User: The site on this bacterial ATP-binding protein mixes aromatic and aliphatic side chains with charged ones. How can a helical minibinder cover the greasy parts while accommodating the charges?

Target: MGIVAQHVGKVIGAPPTRILSDITLDIREGEFVSLTGRSGAGKSTLLYLLSSLDKASEGTIEIEGQDVGRMSGEALSRFRNEKMGFVFQFHYLIAELNALENTLLPARKFKQQERRKAHAEKLLERFGLGDKLNRLPRQLSGGEMQRVAIARALVMEPRYVFADEPTGSLDTANGERVINILREANETSGTTVVLVTHEPEFANLAKRQIHLRDGRVV

Starting binder: MRDDDDDDDDEDEYYQKLVMKLIQSIKDKFIKKFKDQISKNGSDDSLLKIILILKKMIKHMKFILNILL

Predicted structure:
Amino acid sequence: MGIVAQHVGKVIGAPPTRILSDITLDIREGEFVSLTGRSGAGKSTLLYLLSSLDKASEGTIEIEGQDVGRMSGEALSRFRNEKMGFVFQFHYLIAELNALENTLLPARKFKQQERRKAHAEKLLERFGLGDKLNRLPRQLSGGEMQRVAIARALVMEPRYVFADEPTGSLDTANGERVINILREANETSGTTVVLVTHEPEFANLAKRQIHLRDGRVV
Amino acid sequence: MRDDDDDDDDEDEYYQKLVMKLIQSIKDKFIKKFKDQISKNGSDDSLLKIILILKKMIKHMKFILNILL
């Protein structure tokens, strides 16, 4: 299965401004897809709709056969926790928690943190942070903090990862490392990856690009 | 070391406090962006830019509340 959008539109504000028009697309399970286009073309808005962080104004979005616009808030919250990982440009780590504790945050929601601890440690080790599990965010570089955020996104072993400009605050070397982590999740675990980036070299690593212009797929 | 339900409740409350503190810091950063946008463009700013900043804040707060907590 995967993600299916049919005739999706998004309008914001008063007076209303149309951000997305008549988006019809599908993203199959196991794909690595990038959303591309100029700044202001609607890429992040579309990503938030496809991940249920925002509601469409028009049309339908189904994820794994479920119309997310009709799900209750509680059901949707559990669905996101179990099925989805999120990576943003900013890491949003909790300053008072070490790398391992930050990685385990999604697992705490339904009390899985003890069960998931070994997996969280393995993720951090794979990401070059095996000797830094007990470091606070202020003791980590920006690239290291972002890799903790990716470990956090992966700790529940989600079927989908949504990444919104995950390299936007990083130098080239750290950016490449972040993208390669997402590629490995897709290639070895079959994780569906939806990436928003304005950087062509990273967009081209996705097997498929969906290009947006003025709120429309072109 | 799963001895007591009270210990679990206290730990959950601690993590909830920390997540709410992160949410407050995000709000503060976006409020600063609002003030900066208004200052640079005056009182006749494009309402769309302000609305997009608000929407971004709400989506990131939804992430914090629904996925981290």

Reply: Substitutions in the binder let us probe that. All structures here are predicted, and the verdicts on binding are computed from them rather than measured.

User: Would Leu22 to Asp with Ile26 to Leu be a gain or a loss?

Reply: A large predicted loss. Both original residues, in the binder's first helix, rest against target Tyr92, whereas the mutant cannot be placed reliably. Putting a charge against that ring may be costly, but neither substitution is isolated. The starting design remains the current lead.

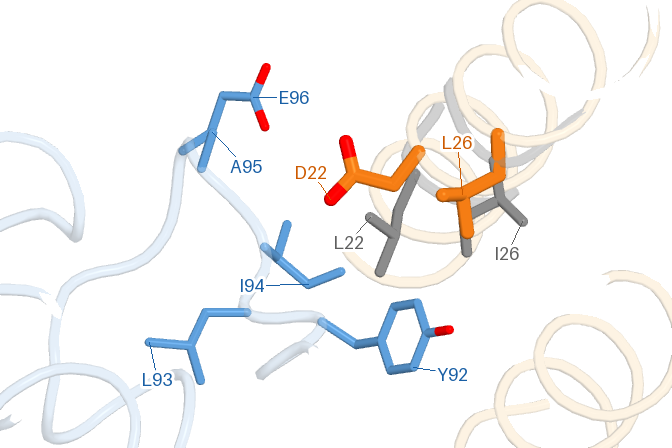
Leu22 to Asp and Ile26 to Leu near target Tyr92, with old side chains gray, new ones orange and target residues blue. Only one of the repeated predictions is pictured each time, with dashes for its possible hydrogen bonds; the text goes by what most predictions agree on, which may be fewer bonds.

User: Would Glu11 to Asp be expected to raise or lower binding?

Reply: Neither, most likely. The shorter acid gives up packing against target Arg108 but keeps the salt bridge, which may be what counts. Glu11 stays.

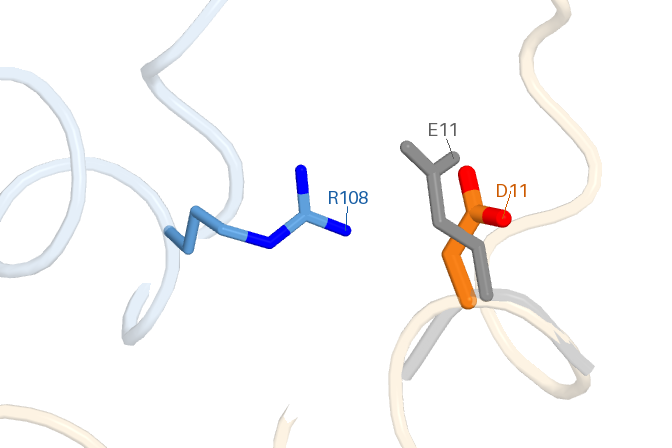
Glu11 to Asp beside target Arg108.

User: Is Lys49 to Met with Phe63 to Trp a neutral change?

Reply: No, it is predicted to be beneficial. In the second helix, Trp63 keeps phenylalanine's contacts with target Phe86, Phe88 and Tyr92 and also reaches Leu53 and Arg152. Position 49 has no steady contact either way, so the larger ring is the likelier cause, though not isolated. Both substitutions enter the current lead.

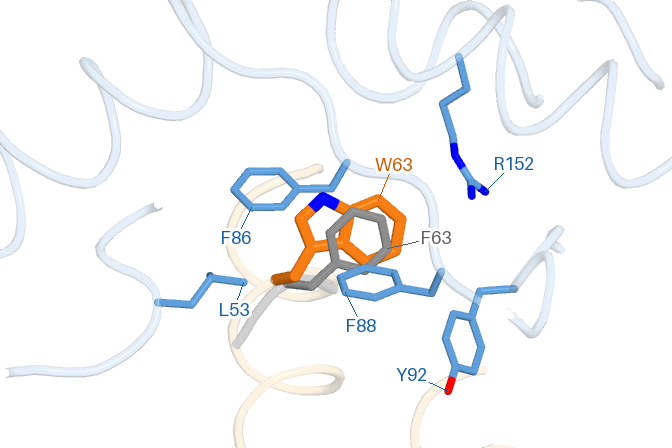
Phe63 to Trp among target Leu53, Phe86, Phe88, Tyr92 and Arg152.

User: What is your estimate for binder Leu48 to Arg?

Reply: It preserves binding, by this computed estimate. Leucine lies against target Thr17, while arginine hydrogen-bonds to the backbone of Arg18 and Gly40. Packing lost elsewhere, including binder Ile64 on target Tyr92, may offset those bonds. The current lead stands.

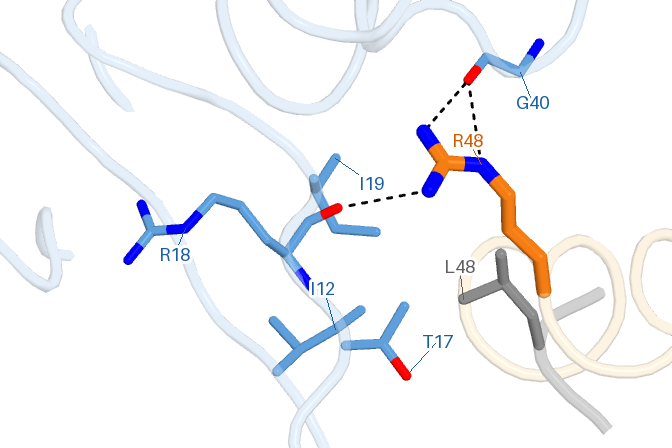
Leu48 to Arg near target Thr17, Arg18 and Gly40.

User: Is Leu22 to Ile with Leu52 to Met predicted to raise, lower or preserve binding?

Reply: Lower it, in the prediction, so neither is kept. Ile22 adds target Leu93 and Ile94 to its Tyr92 contact, and Met52 adds Ile19 to Ile12. These extra contacts do not explain the decline.

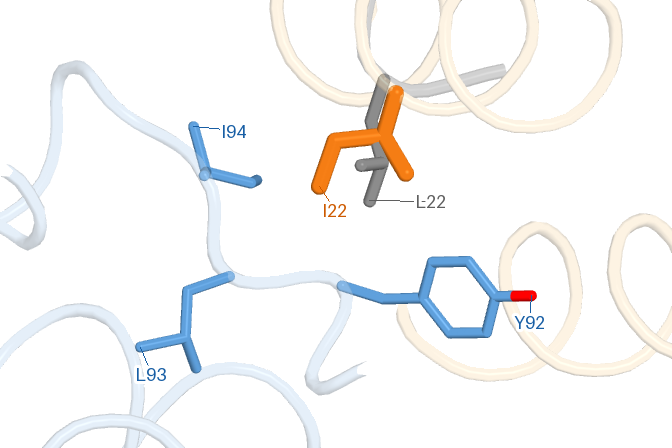
Leu22 to Ile beside target Tyr92, Leu93 and Ile94.

User: Where does the Lys59 to Met mutant land relative to the current lead?

Reply: Above it, as modelled, and it takes over. Lysine packs against target Tyr48 and Asp54, forming a salt bridge with the latter. Methionine keeps the packing and adds Leu53, while binder Lys55 picks up the bridge. An uncharged chain probably suits this partly greasy spot better.

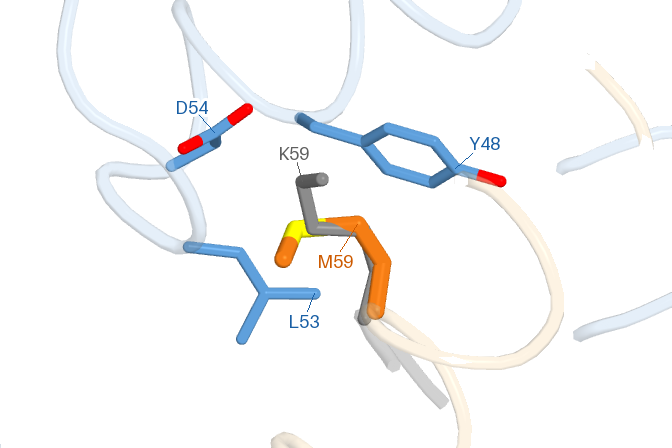
Lys59 to Met against target Tyr48, Leu53 and Asp54.

User: Would Lys55 to Tyr be a gain or a loss?

Reply: Neither one, by prediction. Lysine touches target Ile12 and pairs with Asp54, but sits near the like-charged Lys10. Tyrosine removes that repulsion and spreads onto Thr45 and Tyr48, while trading the salt bridge for a hydrogen bond. The effects may cancel, and Lys55 stays.

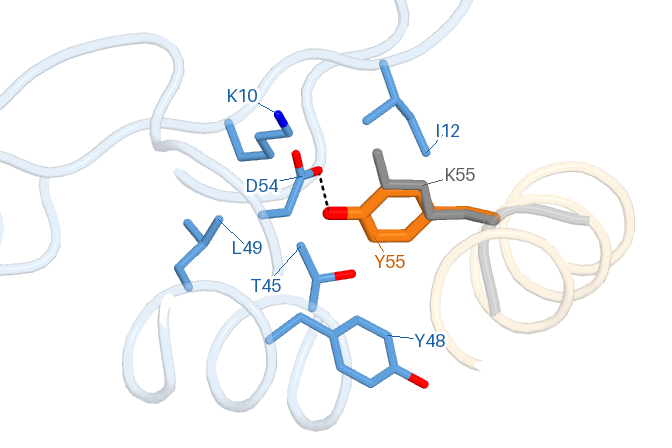
Lys55 to Tyr among target Lys10, Ile12, Thr45, Tyr48 and Asp54.

User: Is Leu68 to Tyr expected to raise or lower binding?

Reply: Neither; it is predicted to leave binding unchanged. Both side chains, near the binder's end, contact target Leu105. Tyrosine adds a hydrogen bond to Arg152, perhaps worth little more than the bonds to water it replaces. Leu68 stays.

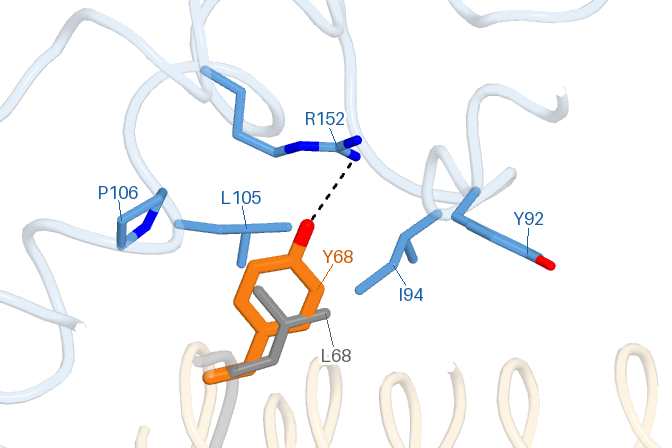
Leu68 to Tyr near target Leu105 and Arg152.

User: Is His60 to Lys neutral?

Reply: No, it is predicted to be highly detrimental. Histidine hydrogen-bonds to target Tyr48 and Tyr92 and nestles against those rings and Phe88. Lysine still touches Phe88 and Tyr92 but loses both bonds, suggesting that this aromatic cluster needs a well-placed polar ring. His60 stays.

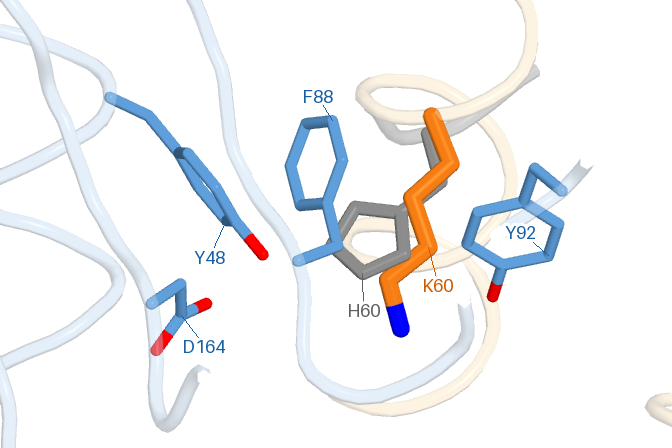
His60 to Lys among target Tyr48, Phe88 and Tyr92.

User: What is your estimate for Lys55 to Tyr together with Lys56 to Phe?

Reply: The pair is expected to preserve binding. Tyr55 again trades the bridge to target Asp54 for a hydrogen bond and broader packing. Phe56 settles against target Ser44 and Tyr48, which lysine only grazes, but binder His60 loses its packing on Tyr48, possibly cancelling any benefit. Neither is adopted.

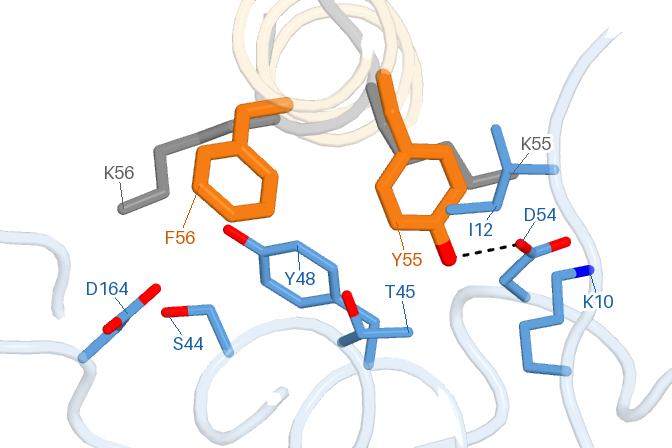
Lys55 to Tyr and Lys56 to Phe near target Ser44, Tyr48 and Asp54.

User: Does Leu18 to Met raise, lower or preserve predicted binding?

Reply: Preserves it, as computed. Either residue covers target Ile94, Glu96 and Leu97 from the first helix, so similar hydrophobic bulk seems sufficient. Leu18 stays.

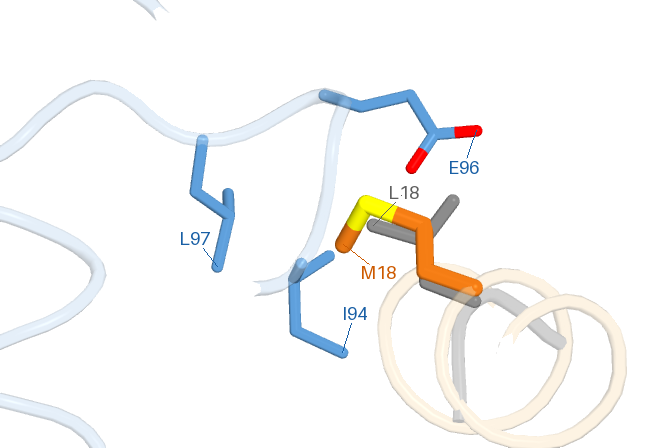
Leu18 to Met against target Ile94, Glu96 and Leu97.

User: Where does Leu52 to Met land by itself?

Reply: On par with the current lead, by prediction, and it is not kept. Methionine retains target Ile19 and swaps Gly40 for Ile12. This hints that Ile22 causes the earlier pair's decline, although the surrounding sequence differs.

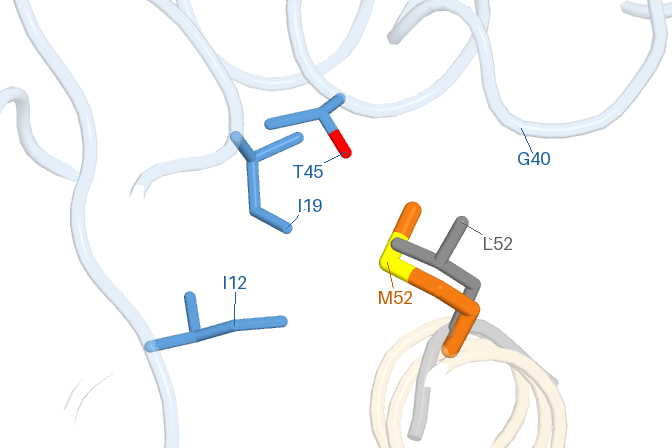
Leu52 to Met near target Ile12, Ile19 and Gly40.

User: Would Leu48 to Arg with Ile67 to Thr be a gain or a loss?

Reply: A predicted gain, and both join the current lead. Where leucine only brushes the target, Arg48 bonds to the backbone of Arg18 and Gly40 and lies against Ile19. Thr67 keeps isoleucine's contact with target Pro106 and adds a hydrogen bond to Asn81, while binder Asn66 loses its bonds to Ser77 and Arg80. Arg48 alone is neutral on an earlier lead, which points toward Thr67 or the combination, but threonine is not tested alone.

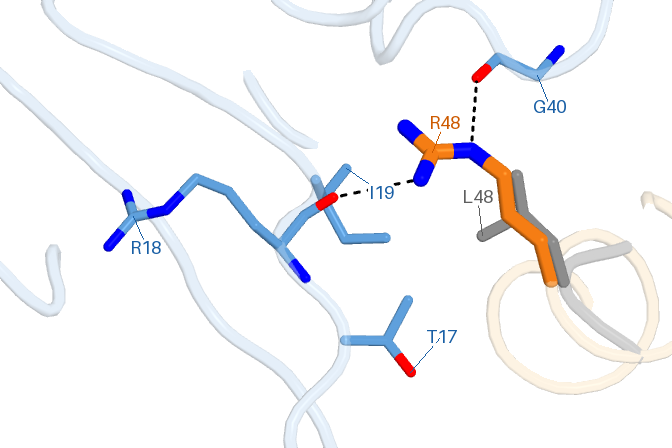
Leu48 to Arg beside target Arg18, Ile19 and Gly40.

User: On this new lead, would Lys55 to Tyr be predicted to raise or lower binding?

Reply: Neither, most likely. The ring now also touches target Lys10, but again replaces the Asp54 salt bridge with a hydrogen bond, and binder Arg48 slips off target Ile19. Lys55 stays.

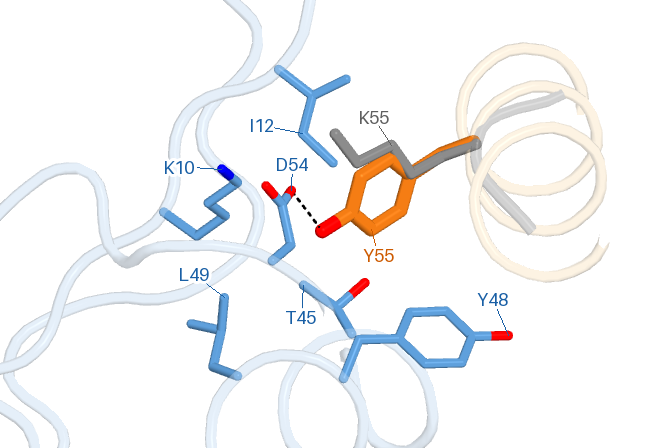
Lys55 to Tyr near target Lys10, Ile12, Tyr48 and Asp54.

User: Is Lys29 to Glu with His60 to Pro neutral?

Reply: No, it is predicted to be detrimental, and the current lead stands. Glu29 loses lysine's contact with target Phe90. Pro60 touches Phe88 and Tyr92 but cannot hydrogen-bond to the target tyrosines, and may distort the helix. That echoes the Lys60 mutant, though either substitution could contribute.

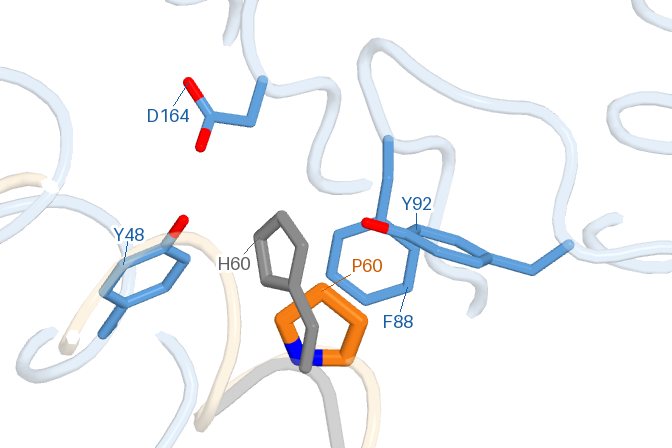
His60 to Pro among target Tyr48, Phe88 and Tyr92.

User: Which design is best overall, and what does this target want?

Reply: The best carries Arg48, Met49, Met59, Trp63 and Thr67. It has a confidently modelled interface and is predicted to bind far better than the start.

Final binder: MRDDDDDDDDEDEYYQKLVMKLIQSIKDKFIKKFKDQISKNGSDDSLRMIILILKKMIMHMKWILNTLL

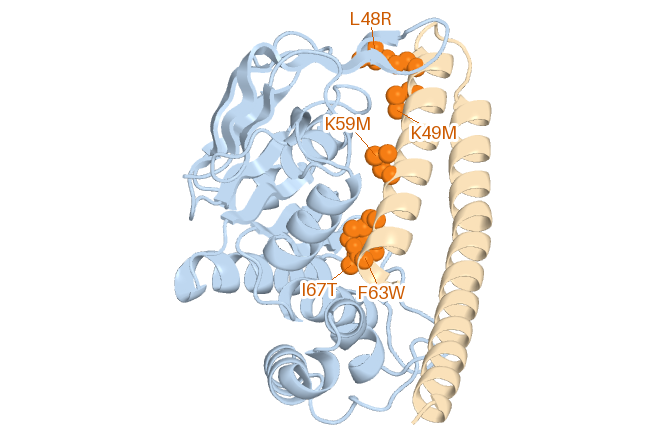
The final complex, with the target pale blue, the binder pale orange and side chains that differ from the start as orange spheres.

The predictions favor a second helix with histidine at 60, bonded to target Tyr48 and Tyr92, and methionine at 59 against Tyr48 and Leu53. With less certainty, since they arrive in pairs, they favor a large aromatic at 63 over target Phe86 and Phe88, a small polar residue at 67 for Asn81, and arginine at 48 for exposed backbone.

On the first helix, they support keeping Leu22 and Ile26 against target Tyr92, a hydrophobic chain at 18, and an acid at 11 facing Arg108. Binder positions 52, 55, 56 and 68 tolerate the alternatives tried, with no evident reward for extra contacts. Above all, the predictions argue against replacing His60, and more tentatively against charge or β-branching at 22.